# Fitting a minibinder to a Pedobacter lipid-binding hydrolase

A tryptophan, with tyrosines and aspartates nearby, marks the site studied here on a lipid-binding hydrolase from Pedobacter. All structures and binding effects below are computed, and none has been tested experimentally.

Target sequence, possibly a single domain: MKKYFYILILFVLSISACKKEEPVGGTAVQDLSGEWWVQIDGAGDYYGISTYNTADNSSSQMWLNLTNFWGNANNTVFGKVNVNVDNKTLSGAKIANAGNYPGGITFTVTNGKITPGGAVGPSSKAPTDAITLDVEFSDDAGTVYHLKGYHRTKFVGDDH

Starting minibinder, 63 residues: SEEEEIIRRMKPYLPSLRKMAFDLGLYPTMEEIKEAIRKAPEGTFEESLKRIKEMKEKEEEQQ

The two are predicted to dock like this:
Amino acid sequence: MKKYFYILILFVLSISACKKEEPVGGTAVQDLSGEWWVQIDGAGDYYGISTYNTADNSSSQMWLNLTNFWGNANNTVFGKVNVNVDNKTLSGAKIANAGNYPGGITFTVTNGKITPGGAVGPSSKAPTDAITLDVEFSDDAGTVYHLKGYHRTKFVGDDH
Amino acid sequence: SEEEEIIRRMKPYLPSLRKMAFDLGLYPTMEEIKEAIRKAPEGTFEESLKRIKEMKEKEEEQQ
């Protein structure tokens, strides 16, 4: 009995060492990524924003796409934000727009936080993640947009 | 002021209004959006878009 127990432990350790693979279907920032519906000051219209991994799968940066908040399909706004995956925070100062929105704008993100299970879909009441962030744009300097919202659910009634 | 209170009340809608202008081929700054709202007594976004369009057409005539 004890002989076979030690053999099983050795197999488990060998399998673990040989099976150090990346998580299936995940990125370093998967828990921070998604499509989000946000409002300014908890009121008014919903705006779609998105977060997603970098091409090199960074654990310290991700893309924030603000195109449907500050631009449109022909005038895109997005850039890399700094993240802490463990604390689920995001920030960045004077981030140069990587999109084609005119004027060479920058944007600043402060107080960015994702809270797992912190919201519900407004129609479905399904649990989803909450997001909050403050954004300031160089072509509207001095105005801070306080964004608060939820991760898009699979329910069409929660879409805007 | 009354105009700045209107802007504070409209703030949650400002990017939506400007995006509608973008989709119409008008490219106002956010300050131009705010100014159009200050000058529109009823505060409707259709009236605000009309004012922005008029402002941009006058700008093109002067160029």

The binder's first helix runs from K11, beside target I40 and Y145, past target W70 to D23, beside target N72. Its second helix contributes M30 and K34. Each mutant is made from and compared with the working design, the best so far.

## The first helix and its neighbours

Problem: What verdict would you give K11L/S16T/D23N for binding the target?

Solution: Neutral; predicted binding is flat, so the working design stays. L11 keeps lysine's contacts with target I40 and Y145 and adds T143, but cannot hydrogen-bond to the V144 backbone. T16 and N23 preserve hydrogen bonds to target D45 and N72, respectively, which may explain the tolerance.

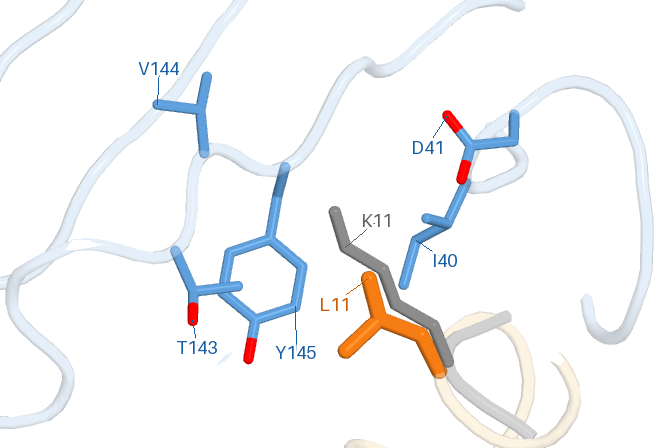
K11L near target I40, V144 and Y145, with the old side chain gray, the new one orange and target residues blue. Each close-up shows one of several predicted models, with close polar atoms joined by dashes; only those that persist from model to model count as bonds in the text.

Problem: Does Y13F/R18Y make this binder stickier?

Solution: No, it is predicted to be far less sticky. F13 still lies against target G44 and D45. Y18 hydrogen-bonds to target Y101 and D139, but lacks arginine's salt bridge to D139 and its bond to the W70 backbone. Losing a positive charge beside aspartate is a plausible cause.

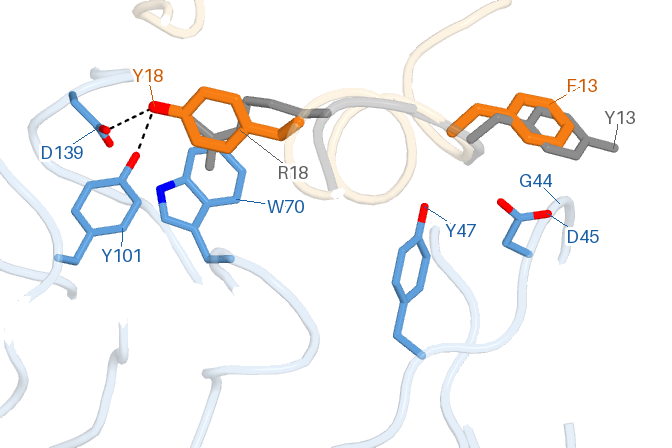
Y13F and R18Y with target G44, D45, W70, Y101 and D139.

Problem: How does K11R/S16A/K19M compare with the working design in affinity?

Solution: It is a close match in computed affinity and is not kept. R11 stays against target Y145 without bonding to V144, and A16 loses the hydroxyl that bonded to target D45. M19 shifts from target N72 to N68 and F69, where nonpolar contact may offset those losses.

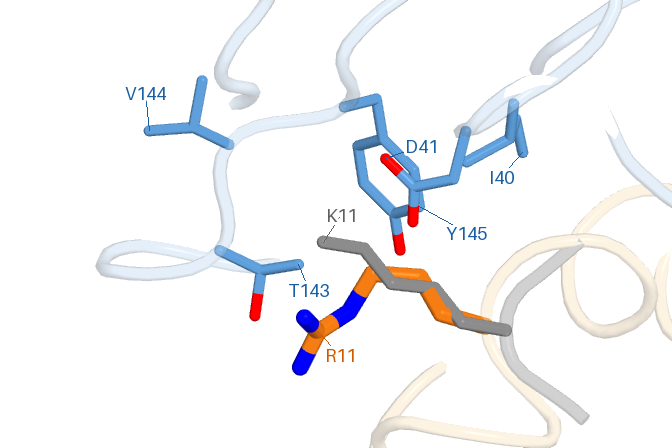
K11R beside target T143, V144 and Y145.

Problem: Does Y13L/F22Y/D23Q make the binder bind better?

Solution: No, predicted binding is far worse. L13 lets go of target G44 and D45, Y22 loses target Y101, and the longer Q23 misses aspartate's hydrogen bond to target N72. With losses at every mutated position, no single mutation can be blamed.

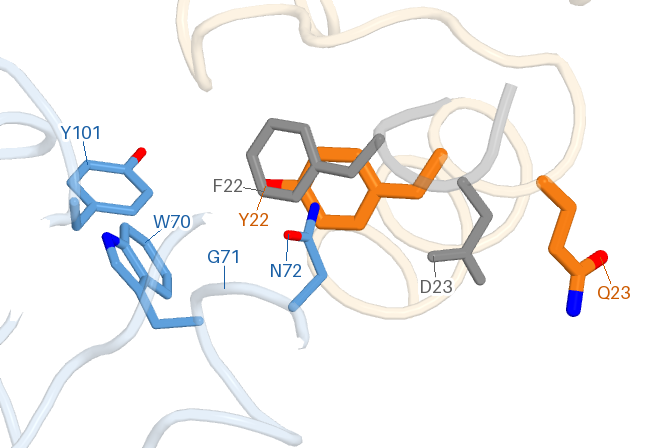
F22Y and D23Q near target G71, N72 and Y101.

## Both helices around target W70

Problem: What is your verdict on P15W/F22A/M30E?

Solution: Strongly unfavourable; predicted binding drops sharply, and no reliable bound arrangement emerges. Compact P15 sat among target I40, Y47 and F69, where tryptophan may not fit. F22A removes the ring that met target G71, N72 and Y101, while M30E puts an acid where methionine touched target W70 and D140. Any of these could contribute.

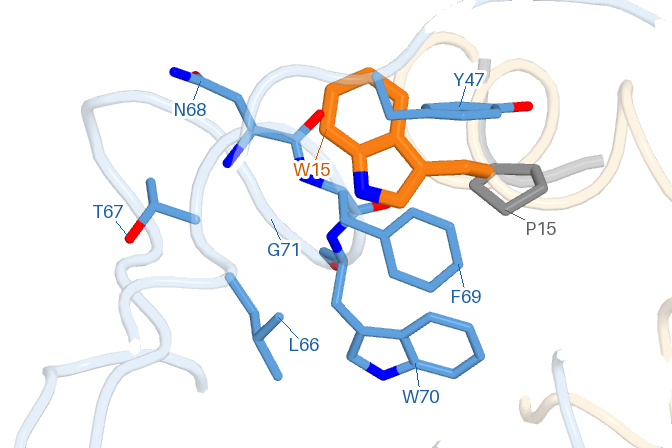
P15W, overlaid on the earlier design's pose, with target Y47, F69 and W70.

Problem: Is the binder stickier with Y13M/K34E?

Solution: No, it is expected to be much less sticky, and its placement becomes uncertain. Y13M removes the ring beside target G44 and D45. K34 formed a salt bridge with target D140 and a hydrogen bond with T143, so glutamate may turn attraction into repulsion.

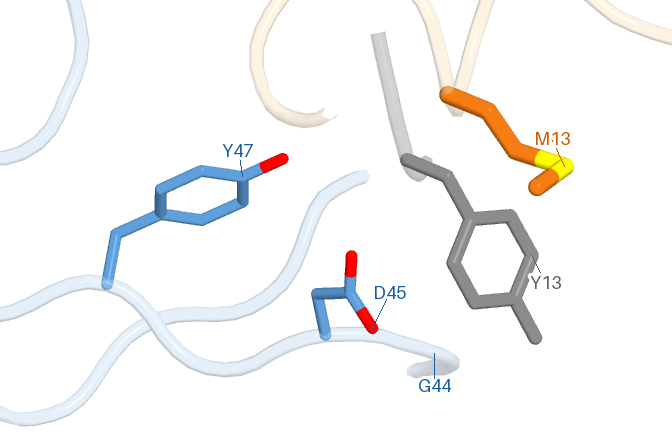
Y13M beside target G44, D45 and Y47.

Problem: How does the affinity of K11G/R18A/F22H compare with the working design's?

Solution: It falls far short in the prediction, and the binder sits differently. G11 offers only a backbone hydrogen bond to target Y145. A18 loses arginine's network with target W70, Y101 and D139, and H22 retains only target N72. Stripping away so much side chain probably removes what held the original orientation.

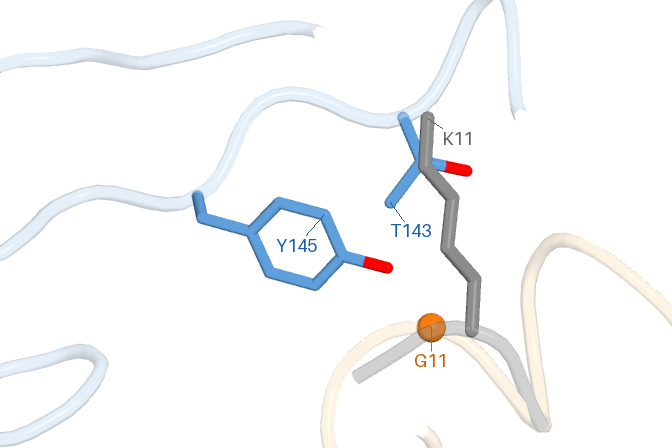
K11G near target T143 and Y145, with the old binder overlaid on the new pose.

Problem: Does Y13F/R18T improve binding?

Solution: No, modelled binding is worse. F13 preserves the contacts with target G44 and D45, but T18 only grazes target Y101 and loses W70 and D139. Short, neutral threonine seems unable to replace arginine's reach and charge.

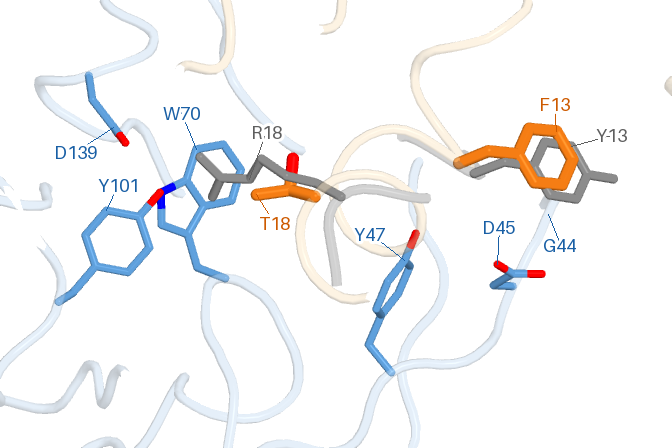
Y13F and R18T with target G44, D45, W70, Y101 and D139.

## The two ends of the site

Problem: How would you judge P12H/F22L for binding?

Solution: Unfavourable; predicted binding goes down. H12 touches target I40 and hydrogen-bonds to D41, but gives up proline's contact with A43 and backbone bond to Y47. L22 keeps target G71 and N72 while exchanging Y101 for N75. The new contacts apparently do not repay the lost ones.

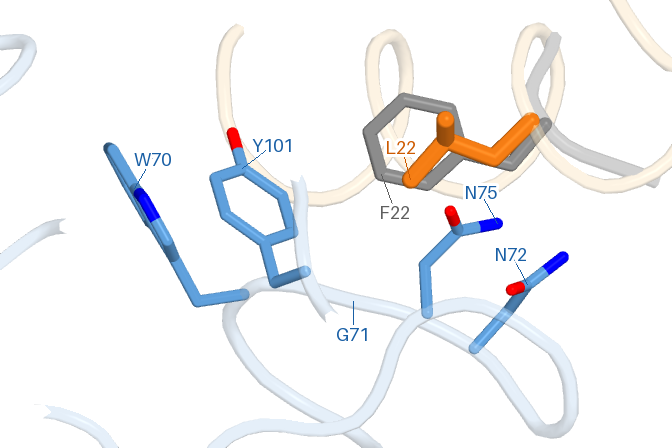
F22L among target G71, N72, N75 and Y101.

Problem: Does K11Q/F22M/Y27W give a stickier binder?

Solution: No, it is modelled as far less sticky. Q11 retains only target Y145, and M22 loses the ring contact with target Y101. In a binder loop, W27 rests against target N75, which tyrosine only brushed. Losing F22 may matter, though these modest changes do not fully explain so large a drop.

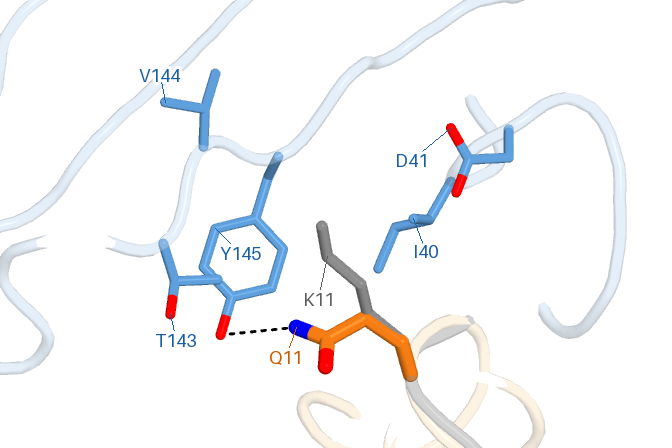
K11Q near target I40, V144 and Y145.

Problem: How does K11L/T44S/S48L measure up to the working design in affinity?

Solution: It comes out ahead in predicted affinity and becomes the working design. L11 lies against target T143 and Y145, giving up I40 and the bond to V144. Binder residues 44, in a loop, and 48, in the third helix, make no lasting target contact before or after. Leucine suits an aromatic neighbour, but K11L also appeared in a neutral mutant, so the contacts leave the gain unexplained.

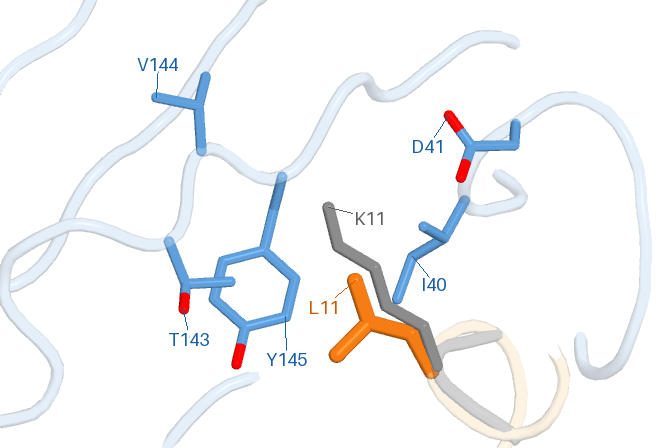
K11L beside target I40, T143 and Y145.

## Target Y47 and the adjoining loop

Problem: Does adding P12F/S16N make the binder bind better?

Solution: No, it is predicted to bind worse. F12 still touches target I40, and N16 hydrogen-bonds to target D45 and Y47, but both positions lose their backbone bonds to Y47. Binder Y13 also leaves target G44 and D45. The larger side chains may keep the helix from settling closely.

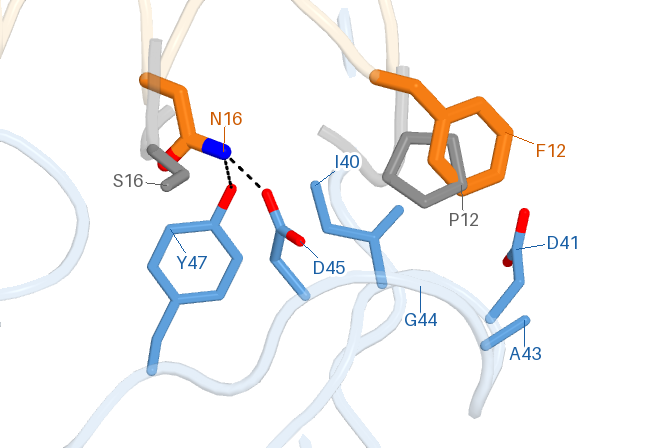
P12F and S16N with target I40, D45 and Y47.

Problem: What verdict does P12K/K34V deserve?

Solution: Strongly unfavourable; computed binding falls steeply, with no dependable placement. P12 touched target I40 and bonded through its backbone to Y47, a fit that flexible lysine may disturb. V34 cannot form a salt bridge with target D140. The two effects cannot be separated.

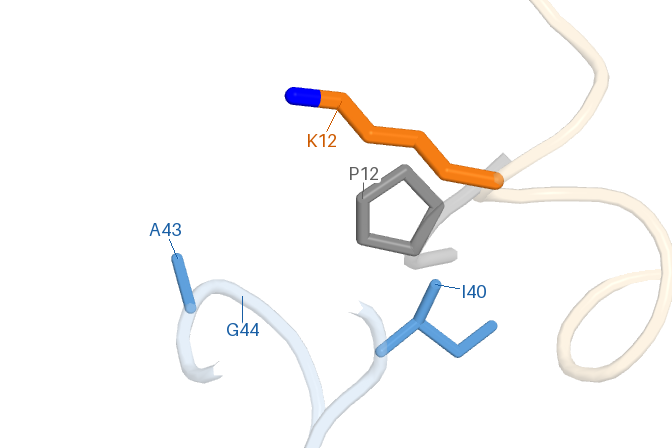
P12K near target I40, A43 and G44.

Problem: Does Y13F/R51I make this binder stickier?

Solution: Yes, it is predicted to be stickier, and both mutations join the working design. F13 covers target G44 and D45 as tyrosine did, so the hydroxyl seems dispensable. Binder S16 gains a hydrogen bond to target Y47, and binder R18 regains close contact with target W70. Position 51, in the third helix, has no persistent target contact either way. It could act through the fold, so neither mutation earns sole credit.

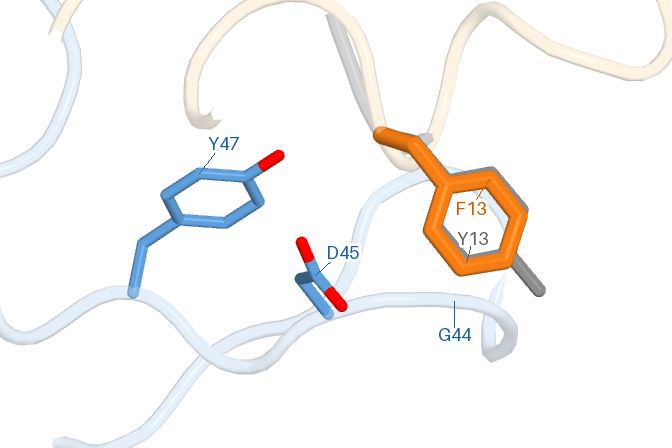
Y13F beside target G44, D45 and Y47.

Problem: Where does P12W/R18V stand against the working design in affinity?

Solution: Its expected affinity falls far short, and no trustworthy complex emerges. Bulky W12 may crowd the spot where proline's backbone bonded to target Y47. V18 has neither the charge nor the side-chain donors that arginine offered target W70, Y101 and D139.

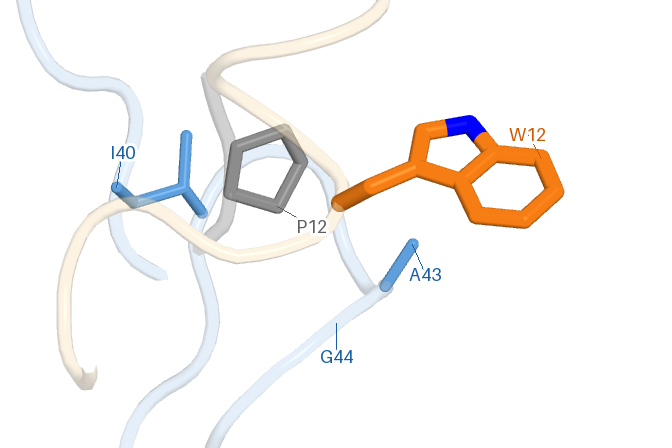
P12W, overlaid on the earlier design's pose, near target I40, A43 and G44.

Problem: Does F13Y/S16T improve binding?

Solution: No, predicted binding is worse. Y13 keeps target G44 and D45, and T16 keeps serine's hydrogen bonds while leaning on target Y47. Binder K19 trades target N72 for a bond to the N68 backbone. The result fits a preference for F13, but threonine's extra methyl group could also matter, and the contacts do not settle it.

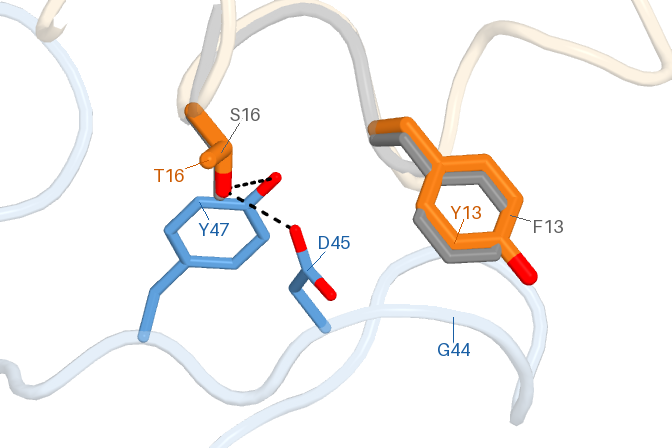
F13Y and S16T with target G44, D45 and Y47.

## The second helix

Problem: What verdict would you give E32Q/I37V?

Solution: Neutral; modelled binding is flat, and the working design stays. Neither position holds a stable target contact before or after. Binder K34 recovers its salt bridge to target D140 and its hydrogen bond to T143, without evident benefit.

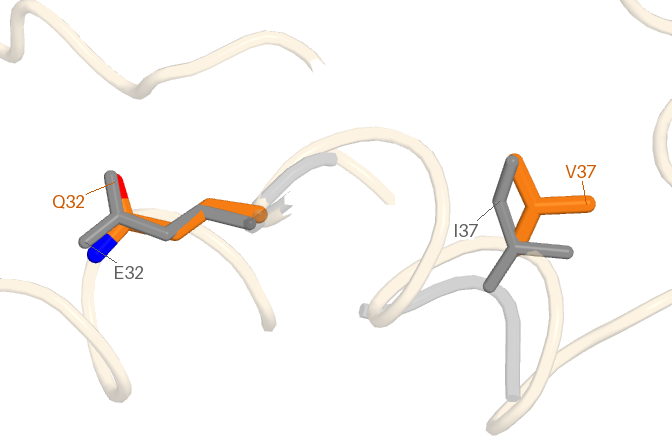
E32Q and I37V, with no target residue close enough to draw.

## The whole interface

The best design overall carries K11L/Y13F/T44S/S48L/R51I. It is predicted to bind better than the starting design, and its interface is modelled with confidence.

Final sequence: SEEEEIIRRMLPFLPSLRKMAFDLGLYPTMEEIKEAIRKAPEGSFEELLKIIKEMKEKEEEQQ

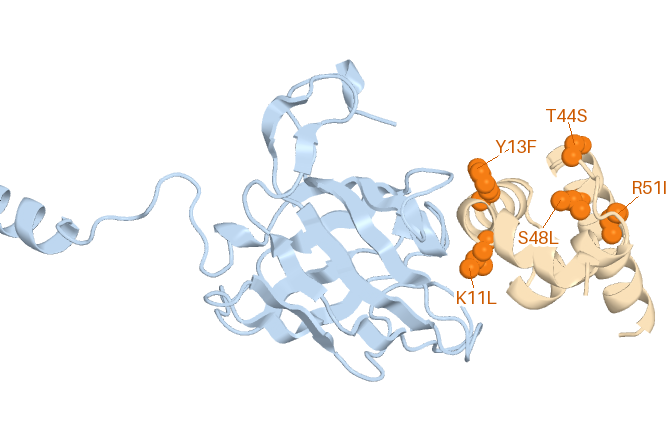
The final complex, with the target pale blue, the binder pale orange and side chains that differ from the start as orange spheres.

Because every mutant combines mutations, preferences at single positions are inferences. The predictions favour a first helix with compact P12, P15 and S16 around target Y47, the serine also bonding to target D45. They favour long, positive R18 to link target W70, Y101 and D139, and phenyl rings on either side: F13 against target G44 and D45, and F22 against target G71, N72 and Y101. Binder D23 supplies a short polar partner for target N72, and M30 a nonpolar one for target W70.

Binder positions 11 and 19 appear more tolerant, with L11 against target Y145 in the best design. The predictions discourage bulk at binder positions 12 and 15, nonaromatic residues at 13, and replacing R18 or F22. They also suggest keeping K34 and avoiding acidic side chains opposite target D140.